# Refining a nanobody against a heavy-metal-associated domain

The target was a heavy-metal-associated domain-containing protein from Pseudomonadota: MERHISDFLVHLDESLPPEDQCKLEDYVRQQPCVVGAGISVDNPHLMVIAYDSACGPAKDILYSIRDEGFRAEAIGF

The starting binder was a nanobody: QVQLVESGGGLVQAGGSLRLSCAASGRTFSIAAMGWFRQAPGKERESVAAIGWFSGVTHYADSVKGRFTISRDNSKNTVYLQMNSLKPEDTAVYYCAARLKGRPFSFDSFDYWGQGTQVTVSS

The two are predicted to dock like this:
């Protein structure tokens, strides 16, 4: 199967301190099909997630974030 | 099914501390988050604190920030609520709750609830 690296943005209602930003980034990086994840330095309410869209849909990654109690919405398809 | 059993409640003077525990049993692999809620007589139940089971990120109500700390011990399937600098307005029945994986549209919906433990803070 050919890899298709895409990205999408997640908006978090929460304003996370740096330690929790690192925890969330680590958690998301461990999710299936995720290639990378980072919270924007300039806007800590925005997370950029890179993933293999041939591996799985972005919504599964979004739902895994919501599972952990975050008020998260996908934006920027 | 998940069963939740709270312990650690009691009577304490204002300014004191208590540590609540909640042990989960049953289908615990399905848990995505756990939290604490409280209900005082004549008031609606309110969220106090929650923790993501895998990320470890914590969430607090504004009224308890800096005084209460939620933590987890995944090896025991247990969450704790350390309550410091207690005030009479913290008096309530405290409930442990668990959120299951795969709940995409309700951020404060919890699926399983404990029986509650009374916390009473006297002046």
């Amino acid at each position: 199967m050919e890899r298709h690296i895409s990205d999408f943005l997640v908006h978090l209602d929460e304003s996370l301190p740096p330690e929790d930003q690192c925890k969330l980034e680590d958690y998301v990086r461990q999710q299936p099909c995720v290639v990378g994840a980072g919270i924007s330095v300039d806007n800590p309410h925005l997370m950029v997630i890179a993933y293999d869209s041939a591996c799985g849909p972005a919504k599964d990654i979004l739902y895994s974030i919501r599972d952990e109690g975050f008020r998260a919405e996908a934006i920027g398809f | 099914q998940v069963q939740l059993v709270e312990s650690g409640g009691g009577l304490v003077q204002a300014g004191g501390s208590l540590r609540l525990s909640c042990a989960a049993s049953g289908r615990t692999f399905s848990i995505a988050a756990m939290g604490w809620f409280r209900q005082a007589p004549g008031k609606e139940r309110e969220s106090v604190a929650a923790i993501g089971w895998f990320s470890g990120v914590t969430h607090y109500a504004d009224s308890v920030k800096g005084r209460f700390t939620i933590s987890r011990d995944n090896s025991k399937n247990t969450v704790y609520l350390q309550m410091n600098s207690l005030k009479p307005e913290d008096t309530a029945v405290y409930y442990c709750a668990a959120r299951l994986k795969g709940r995409p549209f309700s951020f404060d919906s919890f699926d399983y609830w404990g029986q509650g433990t009374q916390v009473t803070v006297s002046s």

The site spanned two helical stretches of the target, one bearing D20, K23 and Y27 and the other Y63, R66, D67 and E68, followed by a loop of G69, F70 and R71. The binder's CDR2 gathered around target E68, CDR1 met D67, and CDR3 reached from Y63 to R71. Nanobody numbering here is sequential along the chain.

All structures and outcomes below are model predictions, plausible but untested by experiment. Each mutant was made from the running best and compared with it.

## 1. S55G and V57L

With the CDR2 swaps S55G and V57L, computed binding fell sharply, and the model could no longer place the binder reliably. Binder S55 had rested against target Y27 and hydrogen-bonded to E68 through both backbone and side chain, while V57 lay against D20, K23 and F70. Glycine lacks serine's hydroxyl and leucine is longer than valine, so either could have been responsible.

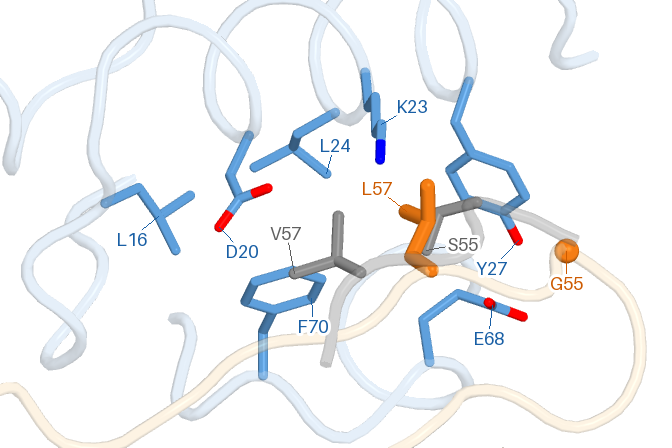
S55G and V57L near target D20, K23, Y27, E68 and F70, with old side chains gray, new ones orange and target residues blue. Only one of the repeated predictions is pictured each time, with dashes for its possible hydrogen bonds; the text counts only contacts that most of the models share.

## 2. A32T

The CDR1 swap A32T left computed binding about level. Threonine kept alanine's contact with target D67 and added a hydrogen bond to its backbone, and binder R99 also settled against D67. These extra contacts brought no clear benefit, so the starting design remained the running best.

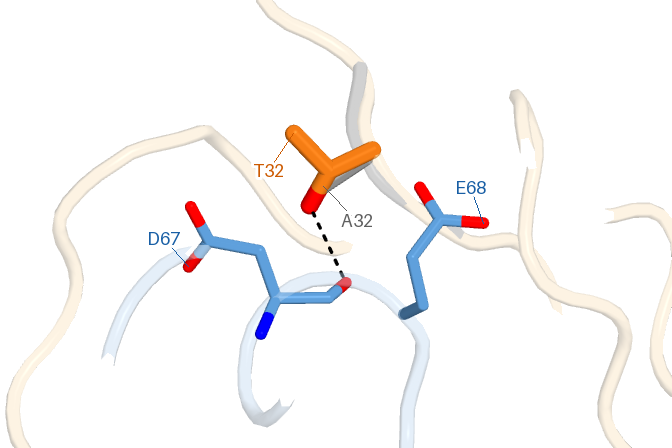
A32T beside target D67 and E68.

## 3. S55L and G56L

Pairing S55L with G56L sent computed binding far down, leaving no dependable docking position. Leucine could not replace the serine side chain's hydrogen bond to target E68. Binder G56 had only grazed K23 and E68, but a bulky residue there may also have strained the CDR2 turn.

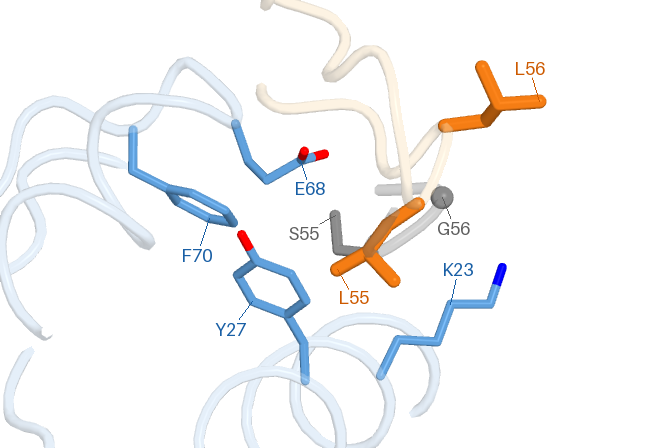
S55L and G56L near target K23, Y27, E68 and F70.

## 4. W53Y and S55N

For W53Y with S55N, computed binding dropped steeply and the binder's placement became uncertain. Binder W53 had bonded to target E68 through its backbone, which tyrosine could in principle also do. Asparagine can donate hydrogen bonds, but its longer reach may not have suited the spot where serine met E68. Neither swap was tested alone.

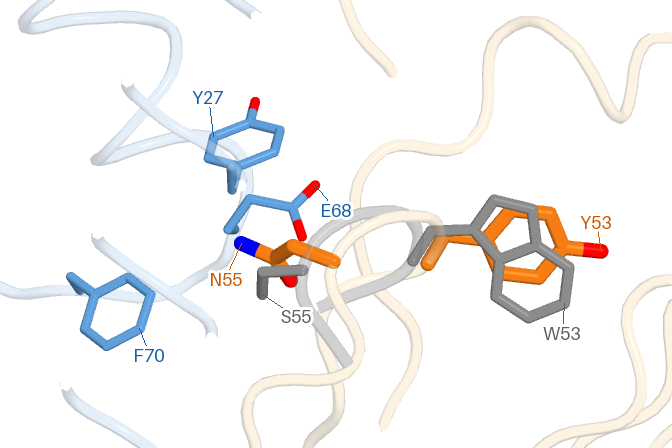
W53Y and S55N near target Y27, E68 and F70, with the mutant laid onto the earlier design's pose.

## 5. G52F and F54K

The combination of G52F and F54K lowered computed binding greatly, with no convincing complex. Binder G52 had sat at the edge of target E68, where a new ring may have crowded the loop. F54 had leaned on Y27 and E68, and any attraction between its lysine replacement and the glutamate did not rescue the pair.

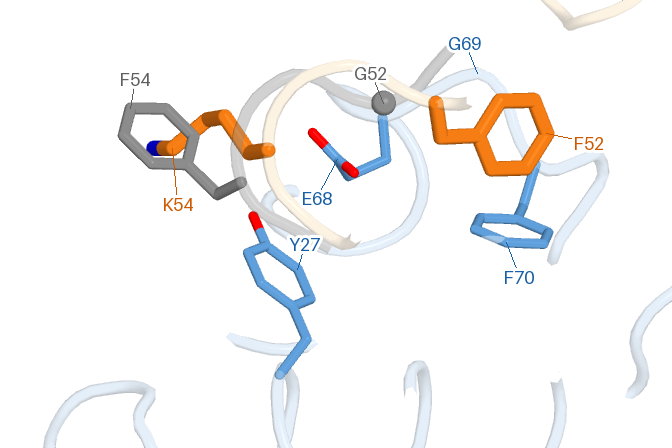
G52F and F54K near target Y27, E68, G69 and F70.

## 6. S55V and V57M

Computed binding went far down with S55V and V57M, and the model found no trustworthy arrangement. Valine is small but has no hydroxyl to offer target E68. Methionine meanwhile put a longer, more flexible chain where binder V57 had met D20, K23 and F70.

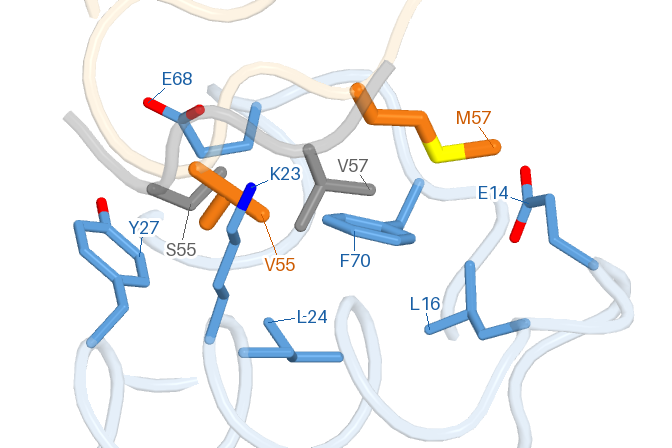
S55V and V57M near target K23, L24, Y27, E68 and F70.

## 7. F54G

The single swap F54G raised computed binding. The binder gave up the ring's contacts with target Y27 and E68 but kept the backbone hydrogen bond from position 54 to E68. Glycine tolerates backbone angles that other residues resist, so it may have let the loop wrap the glutamate with less strain. This mutant became the running best.

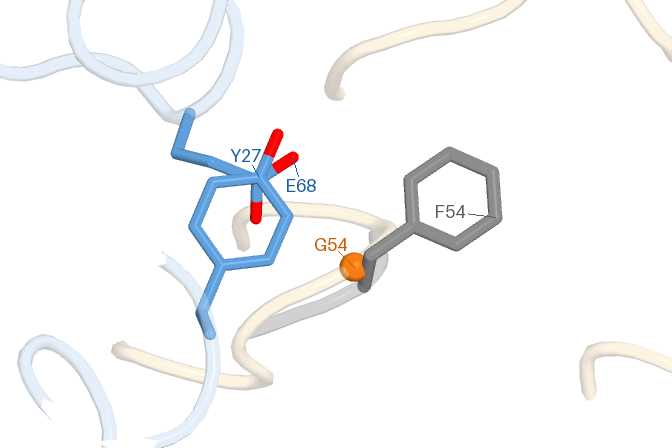
F54G beside target Y27 and E68.

## 8. S55T and L100K

With S55T in CDR2 and L100K in CDR3, computed binding went up. Threonine retained serine's hydrogen bonds to target E68 and its contact with Y27, and it also reached L24, plausibly through its added methyl group. Binder K100, like the leucine before it, only brushed D67, although its charge could suit that acidic neighbor. The credit could not be divided, and both swaps were carried forward.

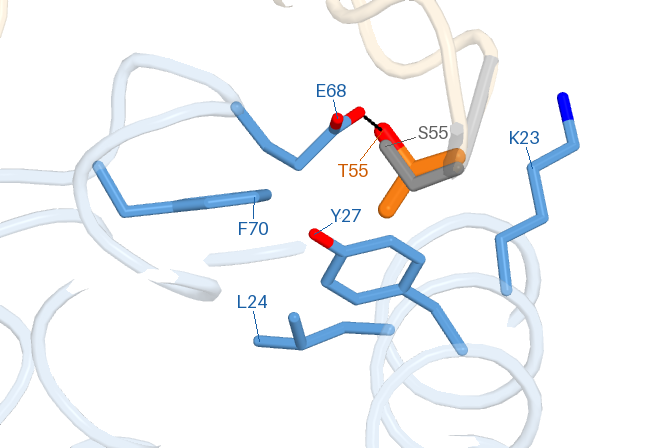
S55T among target K23, L24, Y27, E68 and F70.

## 9. T55S and G56V

Combining T55S with G56V cut computed binding heavily and left the binder without a settled position. The return to serine removed the methyl near target L24, but serine had supported docking in earlier designs. Suspicion therefore fell mainly on G56V, whose branched side chain may not have fitted the turn beside K23 and E68.

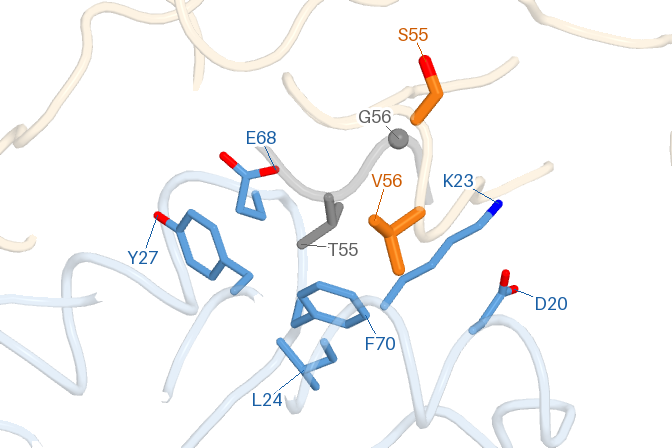
T55S and G56V near target K23, L24, Y27 and E68, with the mutant laid onto the earlier design's pose.

## 10. V57L and R99G

Computed binding declined with V57L and R99G. Leucine met the same target residues as valine had: D20, K23 and F70. Binder R99 in CDR3 had lightly touched R66 and D67, whereas glycine made no lasting contact. Losing a positive charge near D67 or loosening the loop may have mattered. Because this mutant still docked with L57, S55G looked the likelier cause of the collapse in mutant 1.

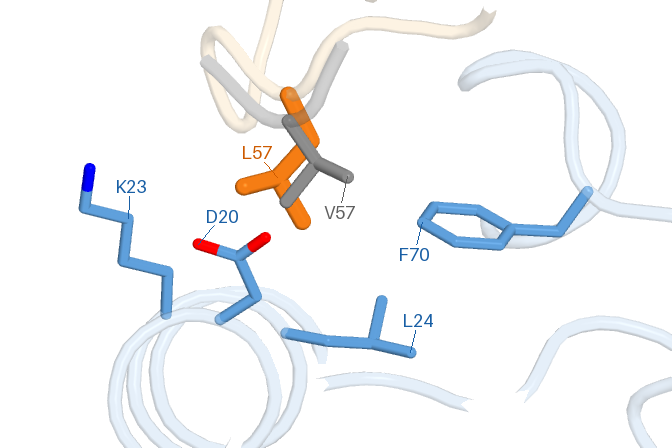
V57L against target D20, K23, L24 and F70.

## 11. T55L and V57R

The swaps T55L and V57R brought a large fall in computed binding, and no reliable complex emerged. Leucine removed the hydroxyl that had bonded to target E68. Arginine at binder position 57 might have paired with D20, but it also brought bulk and a like charge toward K23.

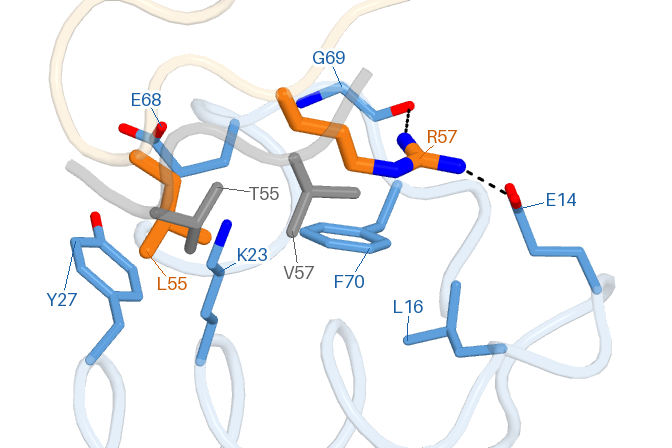
T55L and V57R near target K23, Y27, E68 and F70.

## 12. G54V and R99N

Under G54V and R99N, computed binding sank a long way. Valine kept the backbone bond to target E68 and restored side-chain contact with Y27 and E68, but binder T55 lost touch with L24, and N99 made no steady contact with the target. A shifted CDR2 turn would fit the earlier gain from glycine at 54, though losing the arginine may have contributed too.

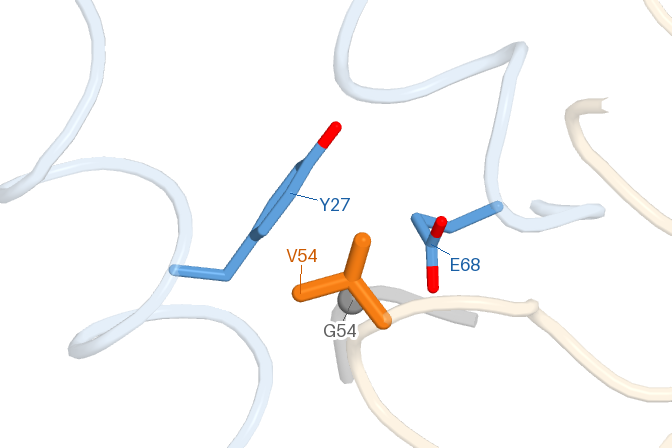
G54V beside target Y27 and E68.

## 13. T55P and R99G

T55P together with R99G drove computed binding far down and left the docking in doubt. Proline has neither a hydroxyl nor a backbone NH, so it could not reproduce threonine's hydrogen bonds to target E68. The binder had still docked with R99G in mutant 10, which pointed to proline as the main disruption.

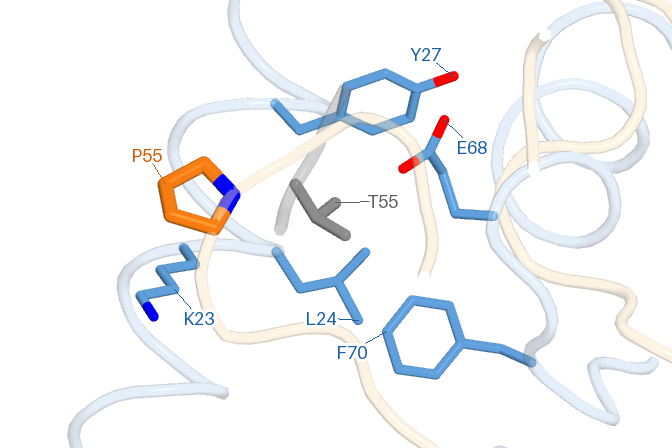
T55P near target L24, Y27, E68 and F70, with the mutant laid onto the earlier design's pose.

## 14. A33I

Computed binding held roughly steady with the CDR1 swap A33I. Alanine had skimmed target D67, and isoleucine extended that glancing contact to E68 and G69 without packing firmly. The added bulk seemed tolerated but unhelpful, and it was not kept.

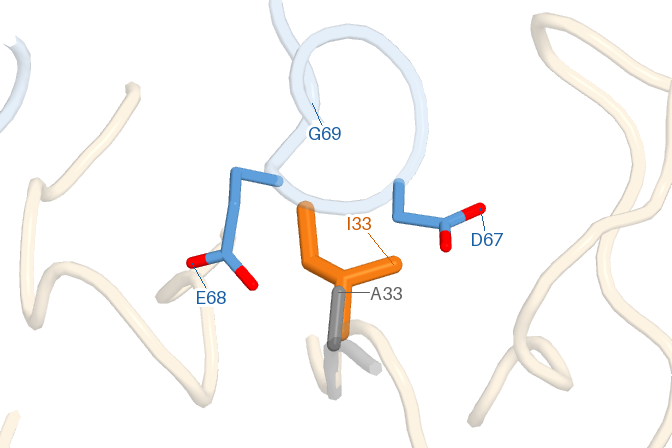
A33I near target D67, E68 and G69.

## 15. R103I

The CDR3 swap R103I reduced computed binding. In the running best, this arginine only grazed target Y63 and D67, and isoleucine grazed D67 alone. Such faint contacts explain little, though a positive charge near the aspartate may have helped. Arginine stayed.

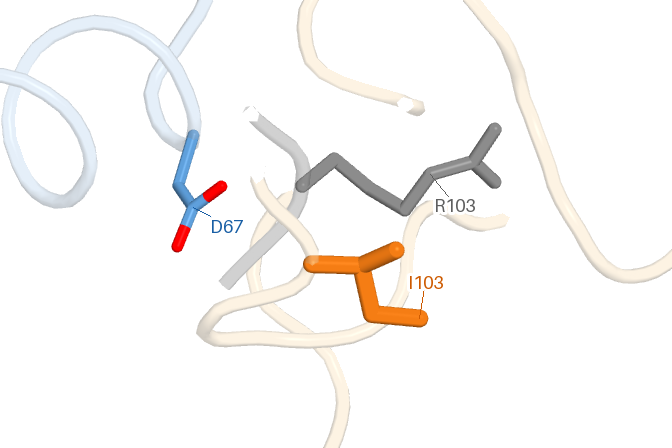
R103I near target D67.

## 16. V57I and F107V

With V57I in CDR2 and F107V in CDR3, computed binding rose. Isoleucine kept valine's contacts with target D20, K23 and F70 and added L24, perhaps because it offered extra length with the same branching near the backbone. The smaller binder V107 lost contact with G69 but stayed against R71. Either swap could have supplied the gain, and both were kept.

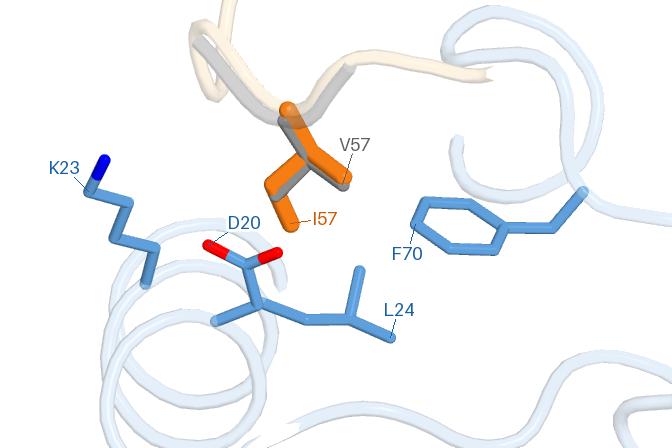
V57I against target D20, K23, L24 and F70.

## What this target wants

The best design overall was mutant 16, carrying F54G, S55T, V57I, L100K and F107V: QVQLVESGGGLVQAGGSLRLSCAASGRTFSIAAMGWFRQAPGKERESVAAIGWGTGITHYADSVKGRFTISRDNSKNTVYLQMNSLKPEDTAVYYCAARKKGRPFSVDSFDYWGQGTQVTVSS

Its computed binding was far above the start's, and its interface was confidently predicted.

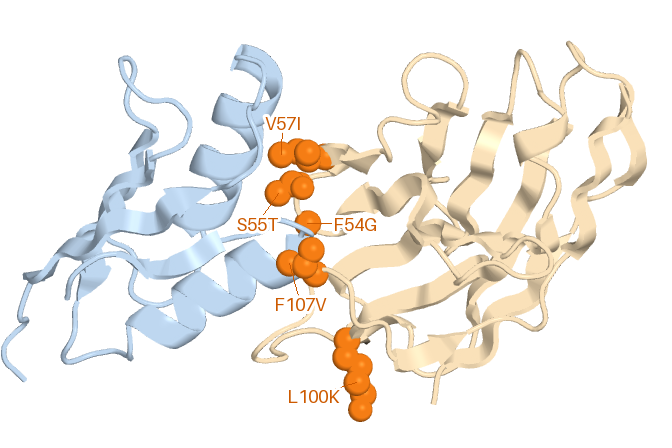
The whole final complex, with the target pale blue, the binder pale orange and the side chains that differ from the start as orange spheres.

The predictions favored a compact CDR2 wrapped around target E68, with backbone hydrogen bonds from binder positions 53 to 55 and a small hydroxyl side chain at 55. Glycine was preferred at 54. Binder T55 and I57 covered the nonpolar surface around target L24, Y27 and F70, while H59 bonded to the E68 backbone and lay against G69 and F70.

Around target R66 and D67, the favored design relied on hydrogen bonds from the binder's R99 side chain and its G102 and P104 backbones. Binder P104 also rested on Y63, and A32 on D67. Target R71 met a modest hydrophobic side chain, V107, and formed a salt bridge with binder D108.

The predictions argued against losing the hydroxyl at binder position 55, enlarging the glycines at 52, 54 or 56, and removing the arginines at 99 or 103. Most of these warnings came from paired swaps, so they apply less certainly to any one residue.